Target, Na(+)-translocating NADH-quinone reductase subunit F: MKELTLVTKLGESHEVIIEKNMTIVKLAKKNKIQWGHACERGICAQCRTKVLEGAEFLNEVTKEEKLRLKKAERQDHYRLGCQIQVQEEGPVRLWHVPY

Starting antibody Fv, numbered sequentially along each chain: VH: EVQLVESGGGLVQPGGSLRLSCAASGFTVDFSRVNWVRQAPGKGLEWVGEIIGYNDFSTTHYAESVKGRFTISRDDSKNSLYLQMNSLKTEDTAVYYCARADFDDGSDDDDDTGLDPWGQGTTVTVSS VL: DIVMTQTPLSLSVTPGQPASISCKSSQSLQDSKGNNYLNWVLQKPGQSPQRLIYEASNRDSGVPDRFSGSGSGTDFTLKISRVEAEDVGVYYCMQTVDDYTFGQGTKLEIK

Predicted structure:
Amino acid sequence: MKELTLVTKLGESHEVIIEKNMTIVKLAKKNKIQWGHACERGICAQCRTKVLEGAEFLNEVTKEEKLRLKKAERQDHYRLGCQIQVQEEGPVRLWHVPY
Amino acid sequence: EVQLVESGGGLVQPGGSLRLSCAASGFTVDFSRVNWVRQAPGKGLEWVGEIIGYNDFSTTHYAESVKGRFTISRDDSKNSLYLQMNSLKTEDTAVYYCARADFDDGSDDDDDTGLDPWGQGTTVTVSS
Amino acid sequence: DIVMTQTPLSLSVTPGQPASISCKSSQSLQDSKGNNYLNWVLQKPGQSPQRLIYEASNRDSGVPDRFSGSGSGTDFTLKISRVEAEDVGVYYCMQTVDDYTFGQGTKLEIK
């Protein structure tokens, strides 16, 4: 069952199977999808991701994300792909929007 | 109580270098967002740059007016931030402040409410 | 680059009279939820800047209720209902959407 759509920075859509305890960066890597990152610790922000659909199915915004992303960005649905995990079943669409 | 204390200001000739320090207390610089802001004599406030620190990583960004000449760094063992200023110009003459960007560490809804607190400032004079 | 423009640049006010300072931004400071990322900062003579108002209208702890902020999007106002001698200084608006950029400042003096 595919409930997660990953849209690359160039606009290519990929449907992937949700896996618990896996960040979007790791899930993209497992599925050979380009989702840029220099770290997985929430500081470099190369994994910046816009939540297009399904924010309610994701983990809470982490303190690392609150440190790195301005509140205006977070309110406009930007998160960090190295911090996002899908925690509940539901349609989720994510777009890689690096700086 | 969160406090910031700047130091290292002084008189320097154009083309010279100077390093400013910002000693932090009440929080650790290895999980922080700290900014440098300057004020030329009789002028307004101008943002200089920001360092965001998380454990052994940092990212920085700068105002266009200082990019390539100024570098912000941190020293976790001294819980301090530094502003390295190179190729100084007379227009860099200012009082330099460090200021902490407020953010929610997960304990309340009032995050990213600007710069608070500010240090007392340190004066840099670039003159022949 | 978000440009912040304050008017007036100088005010001279009789104690007890109101004061009003305008701040305009070159881009909207409002997010999709309606929050406005505009701060007012006061620098009293010989002192470091201090935050007065955040998110356009929220007074910081300890700020008297004679100070009020209003506005949205690109147009913001700071009002002082009755100016007191302790209110002298330079008032800056500052956006917090993308880095931190300041207005030119408004110097408030007592007549």

All structures and binding effects described here were computed, not measured.

## Mutant 1, CDR-L1

As a result of VL Tyr37→Arg, much predicted affinity was lost, and the starting Fv remained the working design. The tyrosine had rested against Lys71 and Ala72 in a target helix. The mutant could not be placed reliably, but arginine plausibly sacrificed ring packing and brought positive charge close to that lysine.

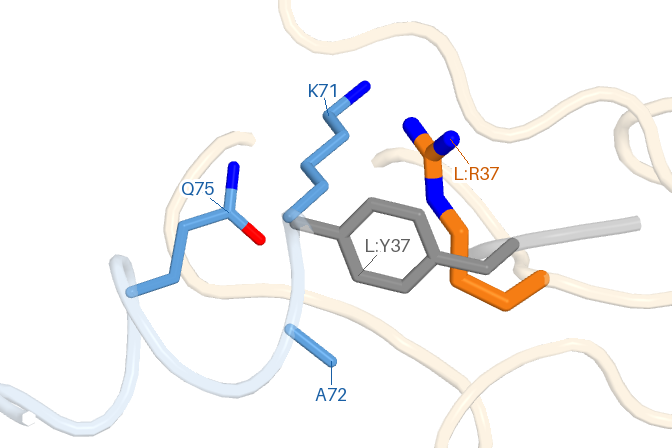
VL Tyr37→Arg, with the old side chain gray, the new one orange, and target Lys71, Ala72 and Gln75 blue. Only one of the repeated predictions is pictured each time, with dashes for its possible hydrogen bonds; the text counts only contacts that most of the models share.

## Mutant 2, CDR-H2 and CDR-L3

VH Ile52→Tyr + VL Val97→Gln made predicted binding far weaker and was discarded. The isoleucine had packed against target Ile43, Leu67 and Arg68, while the valine only grazed target Lys70 and Ala72. Tyrosine may have been too bulky, but no dependable structure emerged, and neither substitution was tested alone.

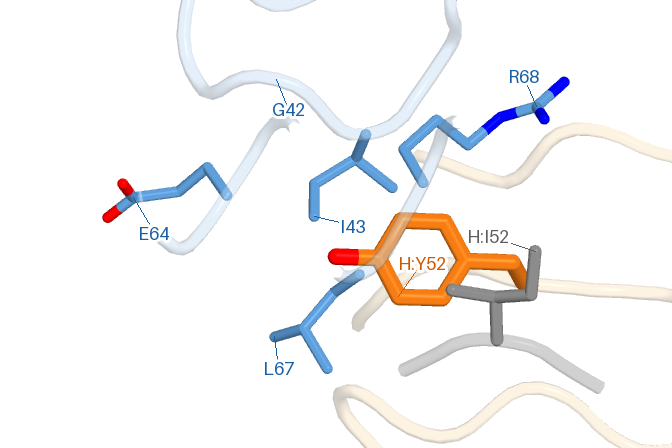
VH Ile52→Tyr with target Ile43, Leu67 and Arg68.

## Mutant 3, CDR-H2 and CDR-L3

VH Phe57→Leu + VL Val97→Lys was expected to raise affinity greatly, and both substitutions entered the working design. Leucine preserved the packing against target loop residues Arg41 and Ile43, and the longer lysine settled against target Ala72. Target Lys70 exchanged a hydrogen bond to the VL Asp99 backbone for one to VL Tyr100 and gained a salt bridge with VH Asp112. Either substitution could have driven the improvement.

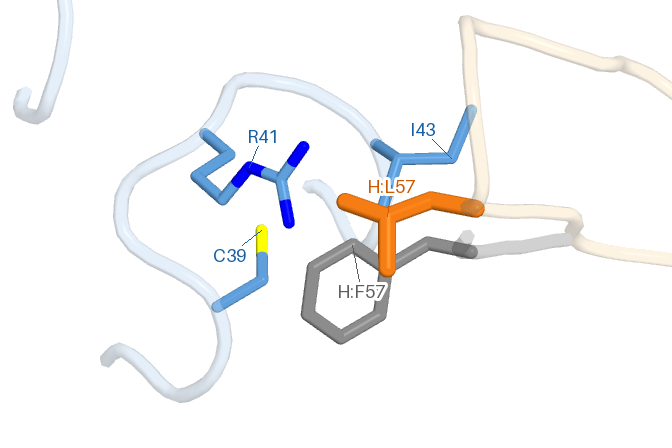
VH Phe57→Leu with target Cys39, Arg41 and Ile43.

## Mutant 4, CDR-H2

With VH Gly53→Ala + VH Thr59→Tyr applied, modelled binding was enhanced, and both were carried forward. Alanine, like glycine, hardly reached target Leu67. Tyrosine met target Ile43 and Arg68 as threonine had, perhaps covering them more fully, although alanine might also have stiffened the loop.

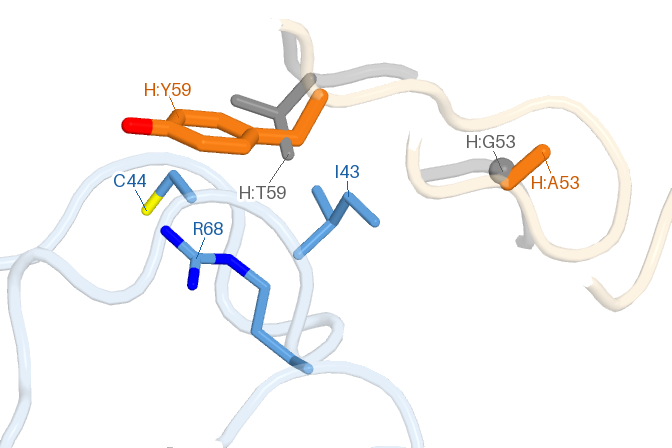
VH Gly53→Ala + VH Thr59→Tyr with target Ile43, Cys44 and Arg68.

## Mutant 5, CDR-H1 and CDR-H2

VH Arg33→Glu + VH Asp56→Phe sharply weakened computed binding and was rejected. The arginine had donated hydrogen bonds to the backbone of target Leu67 and Arg68, and the aspartate had formed a salt bridge with target Arg41. The mutant's placement was uncertain, but neither new side chain had the chemistry to reproduce those bonds.

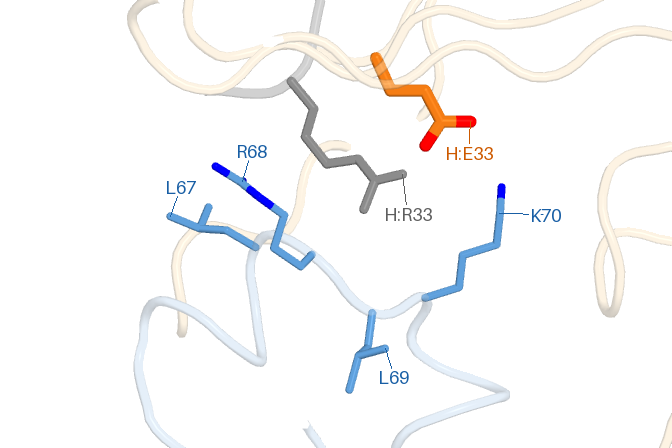
VH Arg33→Glu with target Leu67, Arg68 and Lys70.

## Mutant 6, CDR-L1 and CDR-L3

The predicted interface for VL Lys33→Leu + VL Lys97→Asp was far worse than that of the working design, which was retained. Leucine kept the contact with target Gln75, but the short aspartate scarcely reached target Ala72. VH Arg33 also lost its bond to the target Arg68 backbone. The effects of the two substitutions could not be separated.

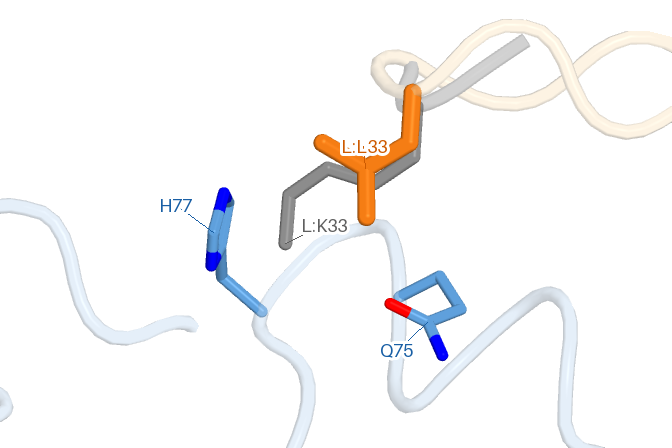
VL Lys33→Leu with target Gln75 and His77.

## Mutant 7, CDR-H2

As a result of VH Ile52→Arg + VH Tyr54→Phe, predicted affinity fell steeply, and neither was kept. Arginine bonded to the backbone of target Leu67 and Arg68, where isoleucine had only packed, but placed its charge near target Arg68 and Lys70. Phenylalanine, lacking the hydroxyl, lost hydrogen bonds to the backbone of target Arg41, Gly42 and Ile43. Repulsion and lost bonding may both have contributed.

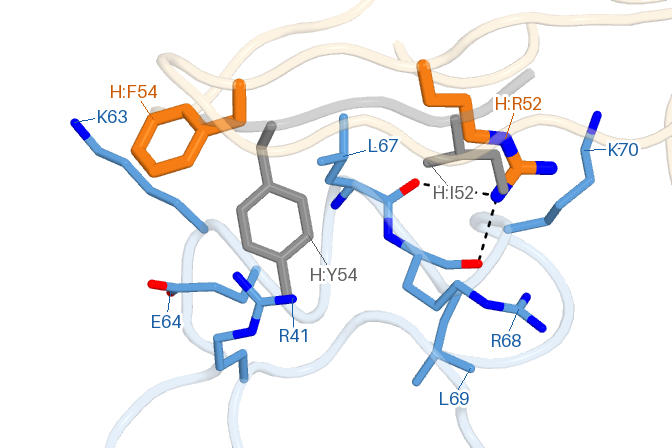
VH Ile52→Arg + VH Tyr54→Phe with target Arg41, Leu67, Arg68 and Lys70.

## Mutant 8, CDR-H2

VH Tyr54→Lys made modelled binding much weaker and was dropped. Of tyrosine's backbone bonds, lysine kept only the one to target Arg41, and it no longer packed against target Gly42, Ile43 or Leu67. Its positive charge beside that arginine probably added to the cost.

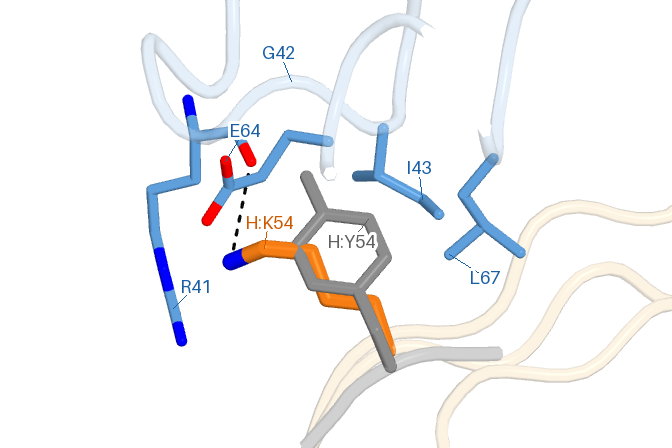
VH Tyr54→Lys with target Arg41, Ile43, Glu64 and Leu67.

## Mutant 9, CDR-H2 and CDR-L1

VH Tyr54→His + VL Asp31→Ile was expected to lower affinity and was not adopted. Histidine bonded to target Glu64 instead of the target loop backbone. Isoleucine extended the aspartate's packing from target Gln75 to Ala72 and Asp76, but neighbouring VL Ser32 lost its hydrogen bonds to target Asp76. The added packing apparently did not offset the polar losses.

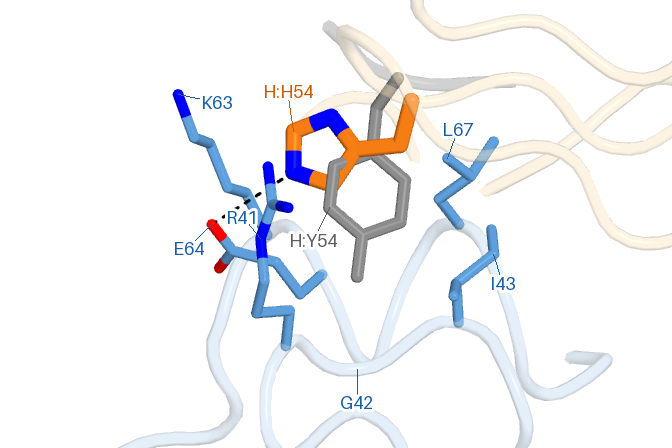
VH Tyr54→His with target Arg41, Ile43, Glu64 and Leu67.

## Mutant 10, CDR-H2 and CDR-L3

With VH Tyr59→Thr + VL Lys97→Tyr applied, predicted binding was reduced, so the working design stood. Threonine held target Ile43 but lost target Arg68, while the new VL tyrosine still lay against target Ala72. This was consistent with a benefit from a ring at VH position 59, without isolating it.

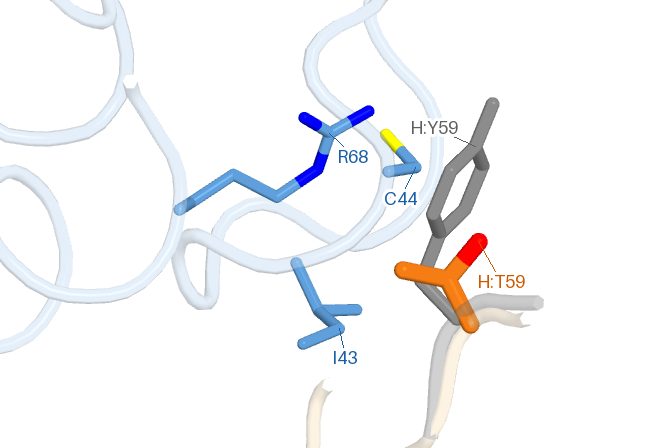
VH Tyr59→Thr with target Ile43, Cys44 and Arg68.

## Mutant 11, CDR-H1

VH Arg33→Phe severely weakened computed binding and was set aside. No reliable complex was obtained. Phenylalanine cannot donate hydrogen bonds, so the loss suggested that arginine's bonds to the backbone of target Leu67 and Arg68 outweighed any repulsion from nearby target Lys70.

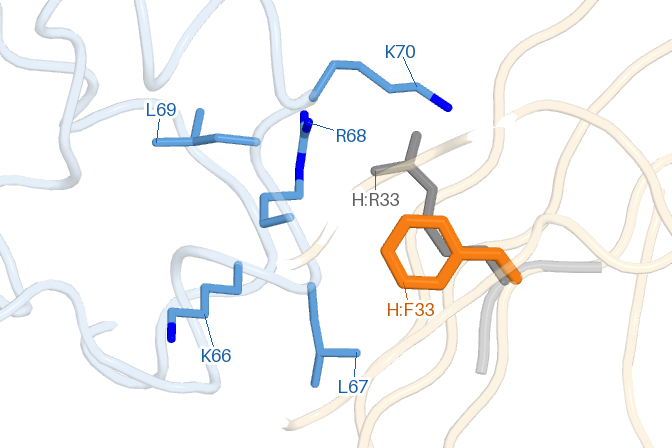
VH Arg33→Phe with target Leu67, Arg68 and Lys70.

## Mutant 12, CDR-H3

The predicted interface for VH Asp109→Glu was better than that of the working design, and the substitution was carried forward. The aspartate's backbone had hydrogen-bonded to target Lys71, whereas glutamate made no persistent target contact. The contacts did not explain the gain.

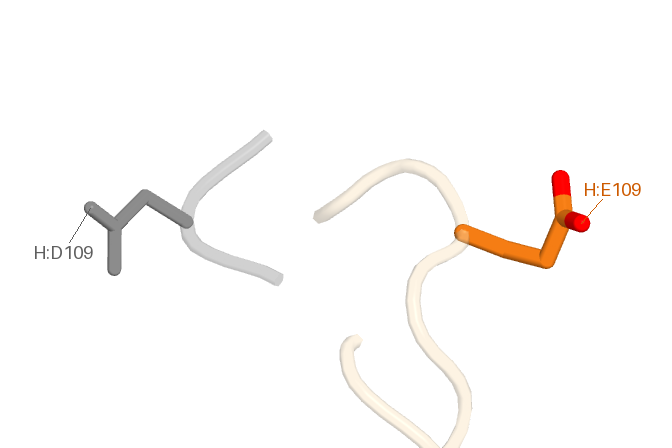
VH Asp109→Glu, with the previous binder overlaid on the new pose and no target residue near enough to draw.

## Mutant 13, CDR-L3

As a result of VL Lys97→Glu, predicted affinity dropped sharply, and lysine was retained. Glutamate only brushed target Ala72, against which lysine had packed, and VL Asp31 lost its contact with that alanine too. Together with mutant 6, this suggested that an acidic side chain here sat poorly against the target helix.

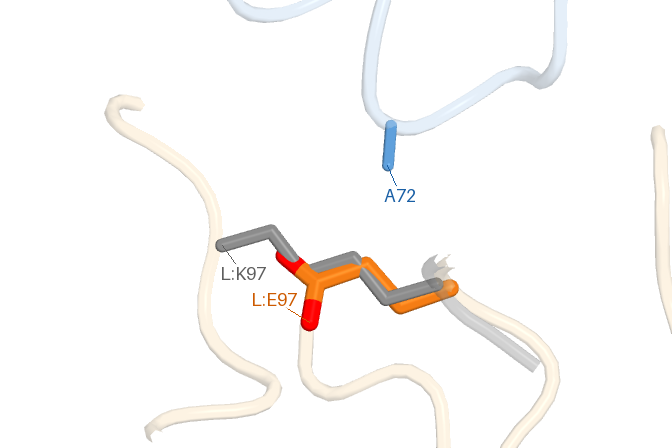
VL Lys97→Glu with target Ala72.

## Mutant 14, CDR-H2 and CDR-L3

VH Tyr54→Leu + VL Thr96→Pro made little difference to modelled binding and was not taken up. In the working design, tyrosine now bonded to target Glu64 and lay along target Lys63 and Leu67. Leucine lost that bond but packed against target Gly42, Ile43, Glu64 and Leu67, possibly compensating. Proline preserved the hydrogen bond to target Lys70, which came from the binder's backbone.

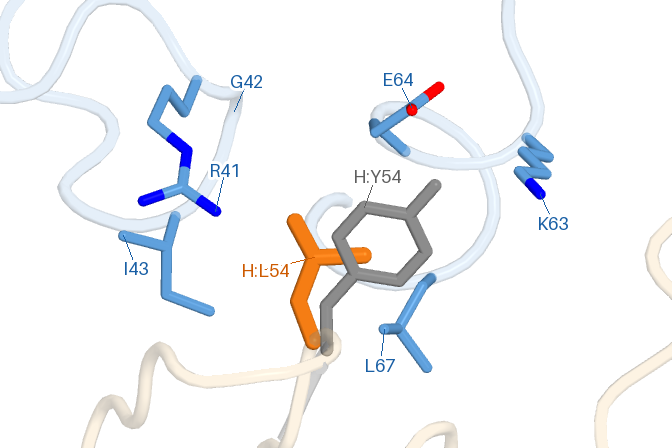
VH Tyr54→Leu with target Gly42, Ile43, Glu64 and Leu67.

## Mutant 15, CDR-H2 and CDR-H3

VH Tyr59→Ala + VH Asp112→Gln was expected to lower affinity and was discarded. Alanine retained target Ile43 but no longer reached target Arg68. Neutral glutamine gave up the aspartate's salt bridge with target Lys70, its bond to the target Lys71 backbone and its packing against both. Either substitution could account for the decline.

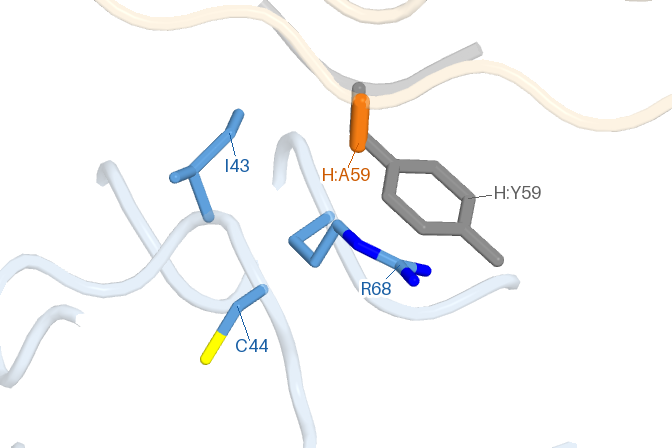
VH Tyr59→Ala with target Ile43, Cys44 and Arg68.

## Mutant 16, CDR-H2 and CDR-H3

With VH Leu57→Trp + VH Asp112→Gln applied, computed binding was greatly reduced, and neither was kept. Glutamine again disengaged from target Lys70 and Lys71. Tryptophan met target Arg41 and Ile43 just as leucine had, so any penalty for its bulk was not evident from its contacts.

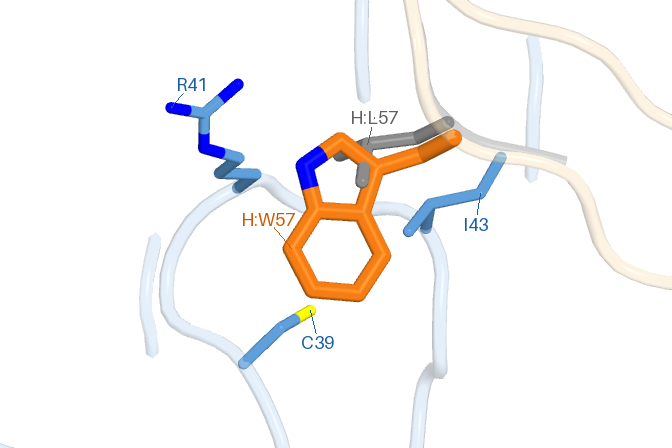
VH Leu57→Trp with target Cys39, Arg41 and Ile43.

## Mutant 17, CDR-H3

VH Asp112→Glu greatly weakened predicted binding and was rejected. Glutamate kept the salt bridge with target Lys70 but lost the packing and the bond to the target Lys71 backbone. VH Asp104 also parted from target Lys66, although VH Asp111 gained a salt bridge with target Lys71. Charge alone seemed insufficient, with the extra methylene probably disturbing the loop's fit.

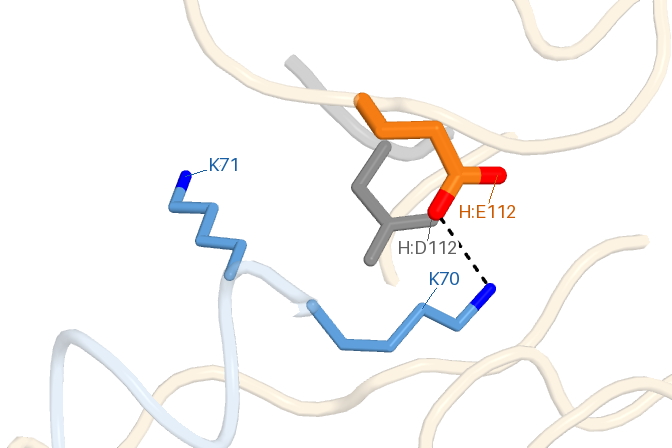
VH Asp112→Glu with target Lys70 and Lys71.

## Mutant 18, CDR-H3

The modelled interface for VH Phe103→Ile + VH Asp112→Pro was worse than that of the working design, which stayed unchanged. Isoleucine kept phenylalanine's contact with target Leu67 but not target Lys66. Proline, lacking a carboxylate, lost the hold on target Lys70 and Lys71, and neighbouring salt bridges rearranged. Both substitutions may have contributed.

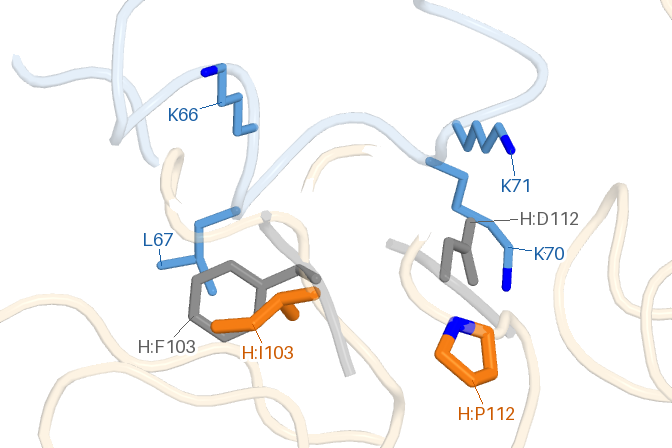
VH Phe103→Ile + VH Asp112→Pro with target Lys66, Leu67, Lys70 and Lys71.

## Final design and target preferences

The best design carried VH Gly53→Ala + VH Phe57→Leu + VH Thr59→Tyr + VH Asp109→Glu + VL Val97→Lys. Its interface was modelled with confidence, and its predicted binding far exceeded that of the starting Fv.

Final sequence: VH: EVQLVESGGGLVQPGGSLRLSCAASGFTVDFSRVNWVRQAPGKGLEWVGEIIAYNDLSYTHYAESVKGRFTISRDDSKNSLYLQMNSLKTEDTAVYYCARADFDDGSDEDDDTGLDPWGQGTTVTVSS VL: DIVMTQTPLSLSVTPGQPASISCKSSQSLQDSKGNNYLNWVLQKPGQSPQRLIYEASNRDSGVPDRFSGSGSGTDFTLKISRVEAEDVGVYYCMQTKDDYTFGQGTKLEIK

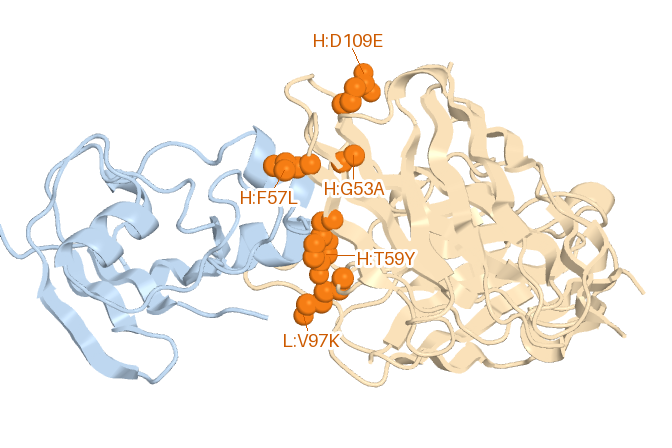
The final complex, with the target pale blue, the binder pale orange and side chains differing from the start as orange spheres.

Against this lysine- and arginine-rich site, the predictions favored precisely placed acidic side chains. The clearest was VH Asp112 at target Lys70 and Lys71, where even glutamate was costly. VH Asp56, VH Asp104, VH Asp111 and VL Glu55 supplied further salt bridges, none tested in isolation. Basic residues were nevertheless preferred at VH Arg33, which bonded to the target backbone, and at VL Lys97, which reached target Ala72.

Around target Ile43, Leu67 and Arg68, the predictions favored uncharged packing from VH Ile52, VH Leu57, VH Tyr59 and tyrosine or possibly leucine at VH position 54, though most of this evidence came from paired substitutions. VL Tyr37 covered target Lys71 and Ala72. The predictions disfavored new positive charge at VL position 37, VH position 54 and probably VH position 52, acidic residues at VL position 97, and replacement of VH Arg33 or VH Asp112.